Design review of a minibinder against a bacterial SCP domain-containing protein

A phenylalanine in a loop, flanked by proline and glycine, is the most distinctive residue of this site on the SCP domain-containing protein from a Deltaproteobacteria bacterium. The site also takes in a strand open to backbone pairing and one face of a helix.

Target sequence: MTNFSPMRRLLTIALLLAGSACGFGSDGASGSGTPEPTPPGEPQVWLDTQNAVRHRAQPPPVPALADFTWSSAAAAVAQDWANRCTYQHNAGRGNRGENIAASAPPGSTIADTVNAWAGEASFYDHAKNSCDAGQDCGHYTQIVWRDSVRAGCARQTCTINSPFGAQNPNWDFWVCDYEPPGNVIGQRPY

Starting minibinder, 63 residues: MLKNLKFKNKKLNDDFVAFLLESRKGDSKIYILVFRKDKKPFLGFVKDREVLKKIAEELFEKK

The two are predicted to dock like this:
């Protein structure tokens, strides 16, 4: 009769260790390496519409572009900027790329905005990494930038500073910020 | 979606370019305004041709 009490005490110790909820709290400590969950609603629409552009990029990227995941930090920066209702890039965005757009009257969709940015693909020459004269391709190239892996976006309906003039005083300001930044001069997006 | 654009109304003046994104069926239209204002690029869009016309008239007054 040589054992027996140690096994009962081991079971007691195991229950005490299992009661340590601190292991679940460590998700916050280790979560920096995993993508944020996407909030429901507009954040998911922002990702779905831009990831559709990444999936259909021409020529097809090899390997395929990773999907953007949501950055709540980038989204907070984008929303704070959109709230200022001043059509310009955010010089205070930190180490982030940025796409902006304006639309009037209010009531356009996220898909409309992404389509306006992605429509620049028709002016972009991937082989030359060049844009047709008089056009801007940087919104498209940011969306299909391989090394950008997170996006955070916002919109604001504005009643001041309309870029469309006094007859269209109400407008939407659209802002997406990207992490890491894309559009490095001299580099193709993929 | 709106990939089969025929480019129209390319330029109203030195500071303004407008073009159309339209589906092949013509059931989705975005009028894109690209211009330089104060040496800053601008991407705007509208979904109504009459709104585009009013914006162009107000911002890029003809002489």
């Amino acid at each position: 009769m040589t054992n027996f009490s140690p096994m009962r005490r081991l079971l007691t110790i195991a229950l005490l260790l299992a009661g340590s909820a601190c292991g679940f709290g460590s998700d916050g400590a280790s979560g920096s390496g995993t993508p944020e969950p996407t909030p429901p609603g507009e954040p998911q629409v922002w990702l779905d519409t831009q990831n559709a552009v990444r999936h259909r990029a021409q020529p097809p990227p090899v390997p395929a572009l990773a999907d953007f995941t949501w950055s709540s930090a980038a989204a907070a920066v984008a929303q704070d900027w959109a709230n200022r209702c001043t059509y310009q890039h955010n010089a205070g965005r930190g180490n982030r790329g940025e796409n902006i757009a304006a639309s009037a009257p209010p009531g356009s969709t996220i898909a409309d905005t992404v389509n306006a940015w992605a429509g620049e693909a028709s002016f972009y020459d991937h082989a030359k990494n060049s844009c047709d004269a008089g056009q801007d391709c940087g919104h498209y190239t940011q969306i299909v930038w391989r090394d950008s892996v997170r996006a955070g976006c916002a919109r604001q309906t504005c009643t001041i500073n309309s870029p469309f003039g006094a007859q269209n005083p109400n407008w939407d300001f659209w802002v997406c910020d990207y992490e890491p930044p894309g559009n490095v001069i001299g580099q193709r997006p993929y | 979606m709106l990939k089969n654009l025929k480019f129209k109304n390319k330029k109203l003046n030195d500071d303004f370019v407008a073009f159309l994104l339209e589906s092949r069926k013509g059931d989705s239209k975005i009028y894109i305004l690209v211009f330089r204002k104060d040496k800053k690029p601008f991407l705007g869009f509208v979904k109504d041709r009459e709104v585009l016309k009013k914006i162009a008239e107000e911002l890029f007054e003809k002489k």

At the start, the binder's third strand pairs with target A102 and A104, its first two strands lie against the target helix from D112 to F123, and its own helix meets the target loop bearing that phenylalanine, F164. All structures here are predictions, and every effect on binding is computed from them, not measured. Each design mutates the parent sequence, meaning the best binder so far.

The first design makes K11F, at a loop position with no lasting target contact. Predicted binding is essentially unchanged. The phenylalanine finds no partner either, and the mutation is not kept.

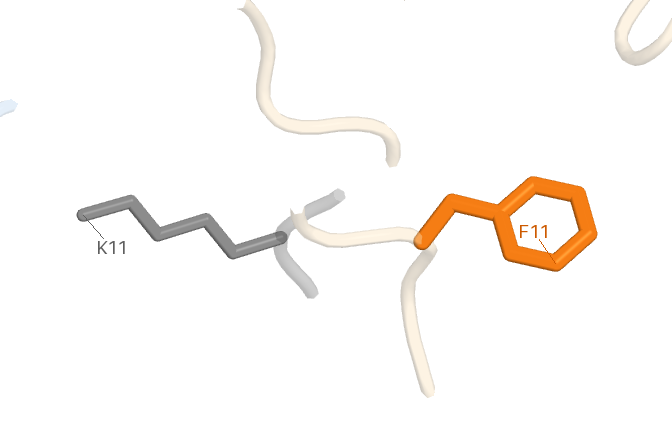
K11F, with the old side chain gray and the new one orange; target residues, otherwise blue, are too distant to be drawn. Dashes in these pictures mark polar contacts in a single prediction; the description keeps to bonds found in a majority of the models.

L12E/F45V changes a loop leucine outside the interface and a third-strand phenylalanine that touches target S103, S108, D112, T113 and A116. Predicted binding is improved, and both mutations are carried forward. V45 keeps the backbone hydrogen bonds to target A102 and A104 and the contact with S103, binder L21 gains target N115, and E12 stays clear. Valine's preference for strands may support the pairing, though neither mutation is tested alone.

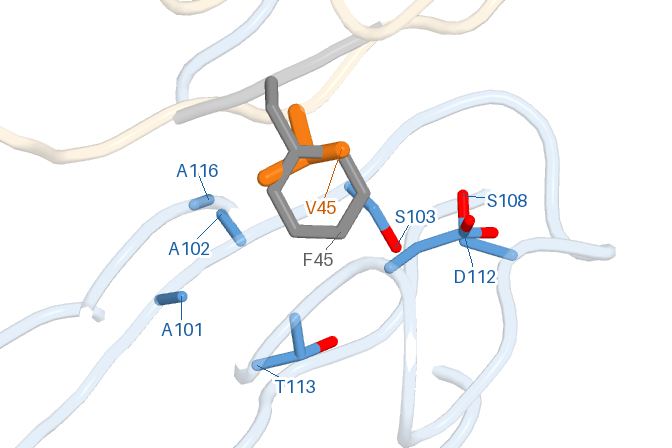
F45V among target A102, S103, S108, D112 and A116.

F19V/F42V replaces two rings: F19 in the first strand, against target F123 and Q135, and F42 in the third, against target Y87, P163 and F164. Computed binding goes down sharply, and the binder cannot be placed reliably. Lost hydrophobic contact at either position could be responsible.

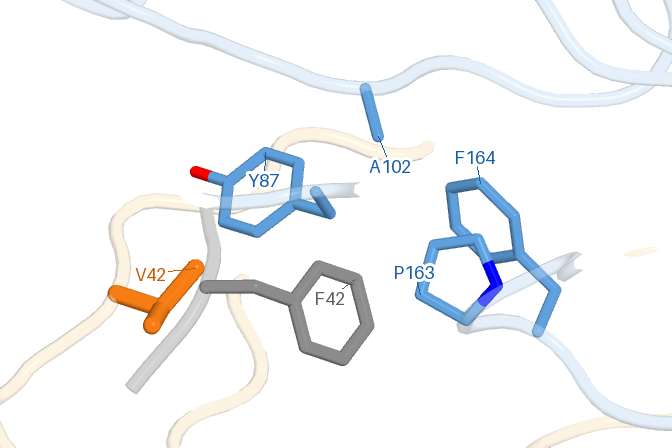
F42V on the parent pose, beside target Y87, A102, P163 and F164.

I55Y/E58L alters the binder helix, where I55 rests on target F164 and N168 and E58 hydrogen-bonds to the backbone of target A166 and Q167. The pair is predicted to be very damaging, leaving no dependable complex. Leucine's side chain cannot make those hydrogen bonds, and tyrosine may crowd the loop.

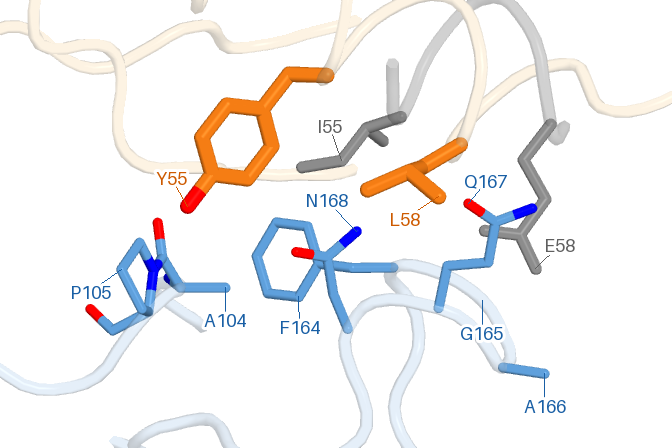
I55Y/E58L on the parent pose, along target F164 to N168.

F42V now comes alone, removing the ring that meets target Y87, P163 and F164. Predicted binding is stronger, and this becomes the parent sequence. Valine retains Y87 and P163 as the binder shifts. Binder I30 gains target N115 and A116, and binder F35 gains P163, while binder R36 and K47 lose target G134 and S108 respectively. The smaller residue may let the sheet settle better. The earlier loss with F19V/F42V therefore points to F19V, alone or in combination.

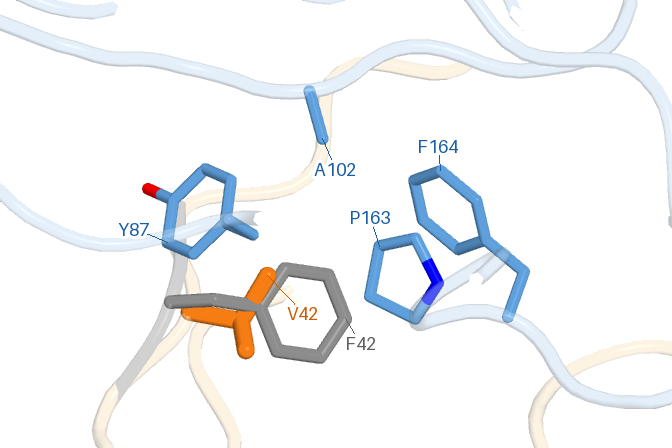
F42V with target Y87, A102, P163 and F164.

In I30E/V51W, the second-strand isoleucine being replaced lies against target D112, N115 and A116, and the helix valine against target P105. Predicted binding is greatly reduced, with no trustworthy placement. Glutamate beside D112 probably brings charge repulsion, and tryptophan may be too large for its space.

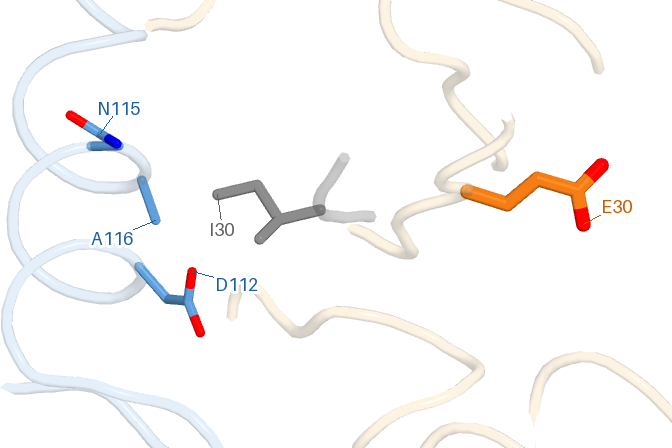
I30E on the parent pose, facing target D112, N115 and A116.

K37E/P41A changes a second-strand lysine that grazes target S162, P163 and G165 and a third-strand proline that brushes target Y87. Computed binding falls a long way, and the pose is uncertain. Such light contacts do not explain the loss.

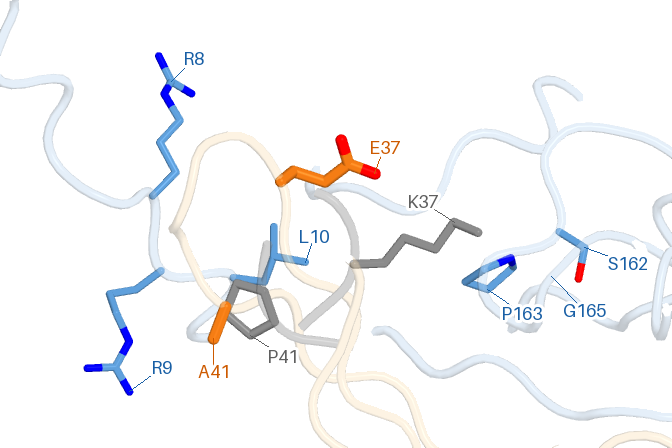
K37E/P41A on the parent pose, near target R9, S162, P163 and G165.

L43N/K47R involves a third-strand leucine, which touches target H139 and hydrogen-bonds through its backbone to Y87 and A102, and a loop lysine salt-bridged to target D112. Predicted binding is much weaker, and no clear complex emerges. Arginine keeps the charge, so suspicion falls more on asparagine, which is polar and a poor strand former, but the two are not separated.

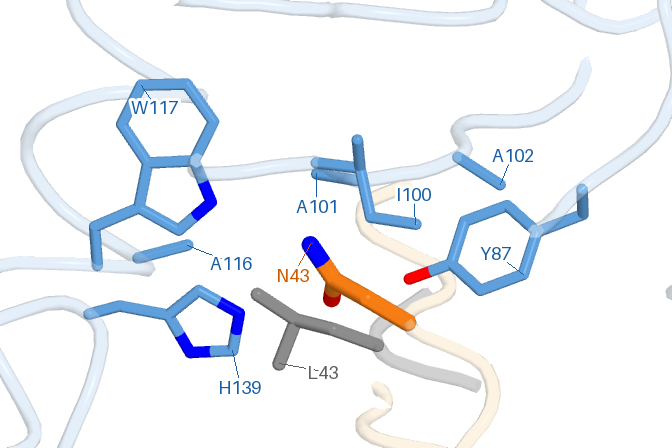
L43N on the parent pose, among target Y87, A102, W117 and H139.

P41R/E58P removes the proline near target Y87 and the glutamate bonded to the backbone of target A166 and Q167. Computed binding drops steeply, without a reliable pose. Proline at 58 gives up those bonds and may distort the binder helix; the arginine's share is unknown.

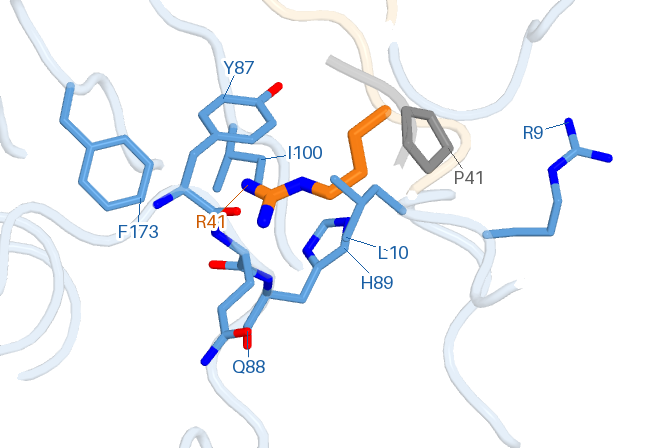
P41R on the parent pose, near target R9, Y87, Q88 and H89.

P41F changes only the proline that skims target Y87. It is predicted to be severely damaging, and the binder's position is unresolved. Since every design replacing P41 fares badly, proline's constrained backbone may help shape the third strand in a way the contacts do not reveal.

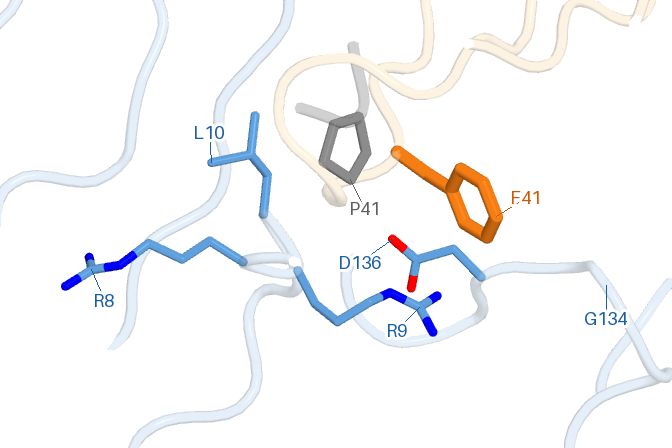
P41F on the parent pose, with target R8, R9, L10, G134 and D136.

E58Q/L59I makes two conservative changes in the helix, where E58 bonds to the target loop's backbone and L59 leans on target F164. Predicted binding is reduced by a wide margin. In a shifted pose, Q58 hydrogen-bonds to target Q167 and N168 in place of the old backbone bonds, and I59 loses F164. Both the missing charge and isoleucine's different branching could matter.

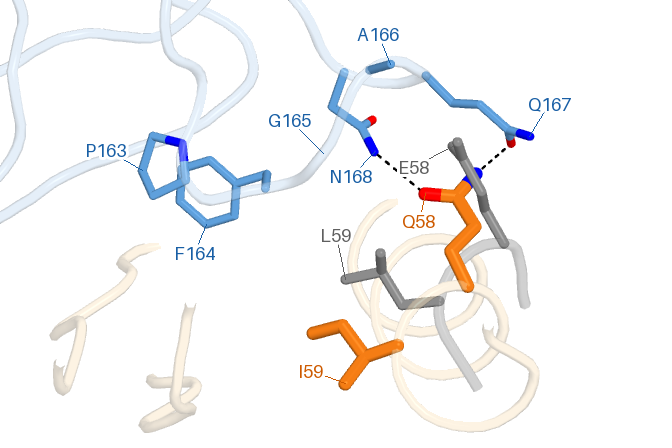
E58Q/L59I along target P163 to N168.

K37M/L59A replaces the lysine at the edge of target S162, P163 and G165 and the leucine on target F164. Computed binding goes down heavily. M37 meets target P163 and binder K47 regains S108, but A59 has no stable contact, and the shifted binder's I30, I55 and E58 lose target N115, N168 and G165 respectively. Both L59 variants lose their contact with F164, a plausible shared cause.

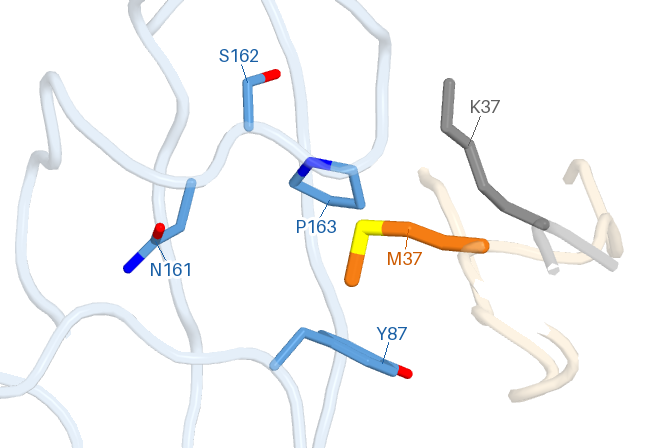
K37M near target Y87, N161, S162 and P163, with the old binder laid onto the new pose.

E58K reverses the charge facing the backbone of target A166 and Q167. Predicted binding is far weaker, with no convincing arrangement of the chains. This isolates position 58. A carboxylate is well suited to accept hydrogen bonds from backbone amides, which lysine, leucine and proline side chains cannot do and glutamine does less strongly, so that role probably matters here.

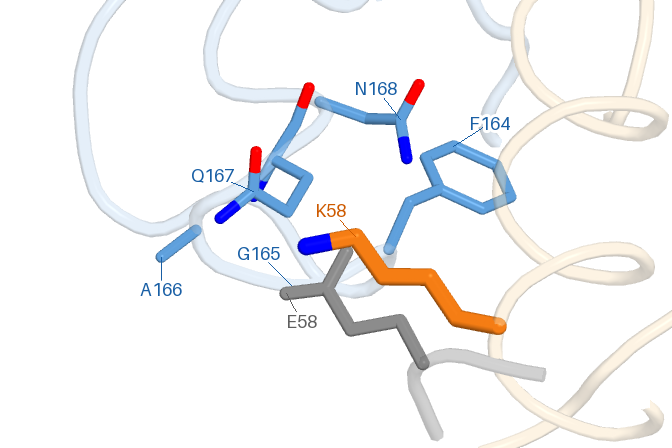
E58K on the parent pose, beside target F164 to N168.

V34R/R36L changes the second strand, where V34 has no consistent partner and R36 only just reaches target R9. The pair is predicted to be advantageous and joins the parent sequence. The pose shifts, and R34 lies along target Q135, hydrogen-bonding to it and to the backbone of G134, while L36 makes no regular contact. Arginine's reach into this polar loop is the likely benefit, although R36L may contribute.

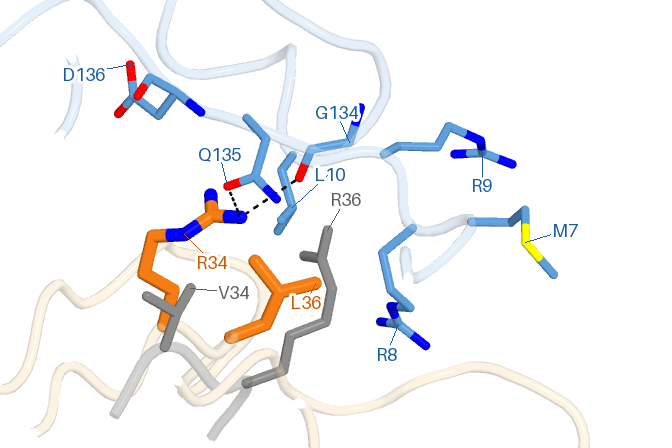
V34R/R36L with target R9, G134, Q135 and D136.

K11F/K54R mutates a loop lysine and a helix lysine, neither in sustained contact with the target. Predicted binding is sharply reduced. The binder shifts, R54 brushes target N168, binder R34 gains target D136, and F11 remains free. These contacts do not account for the drop. K11F is tolerated in the starting design, which casts suspicion on K54R or the combination.

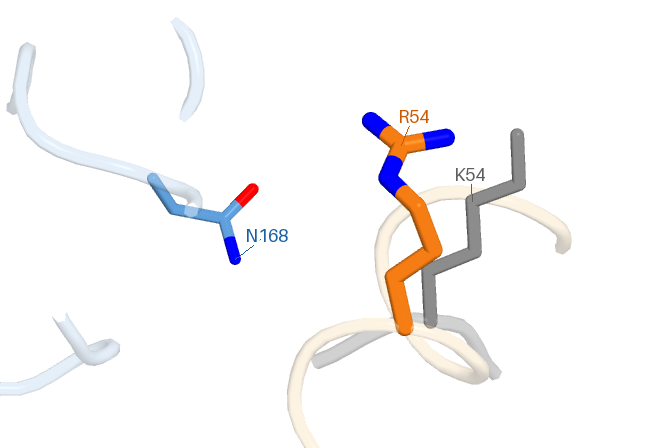
K54R beside target N168.

The best design overall carries L12E/V34R/R36L/F42V/F45V. Its predicted binding is much stronger than that of the starting sequence, and its interface is modelled with confidence.

Final sequence: MLKNLKFKNKKENDDFVAFLLESRKGDSKIYILRFLKDKKPVLGVVKDREVLKKIAEELFEKK

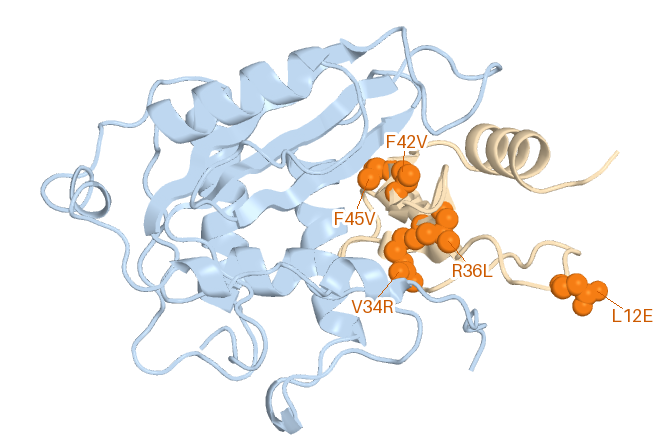
The whole final complex, with the target pale blue, the binder pale orange and side chains that differ from the start as orange spheres.

The predictions favor a binder strand that pairs with target A102 and A104 through L43 and V45, with a compact valine at 42 against target Y87 and P163 and proline retained at 41. They favor hydrophobic cover of the target helix, with binder F19 on F123 and binder I30 and I32 around A116. Binder K47 supplies a positive charge for target D112, and binder R34 a long hydrogen-bond donor for target G134 and Q135.

Around target F164, the preferred arrangement is a hydrophobic group of binder F35, I55 and L59, with E58 holding the loop's backbone and V51 nearby on target P105. The clearest things to avoid are lysine at 58 and phenylalanine at 41. Evidence from paired mutations also argues, less firmly, against shrinking F19, reshaping L59, an acid at 30, a polar residue at 43, arginine at 54 and large aromatics at 51 or 55.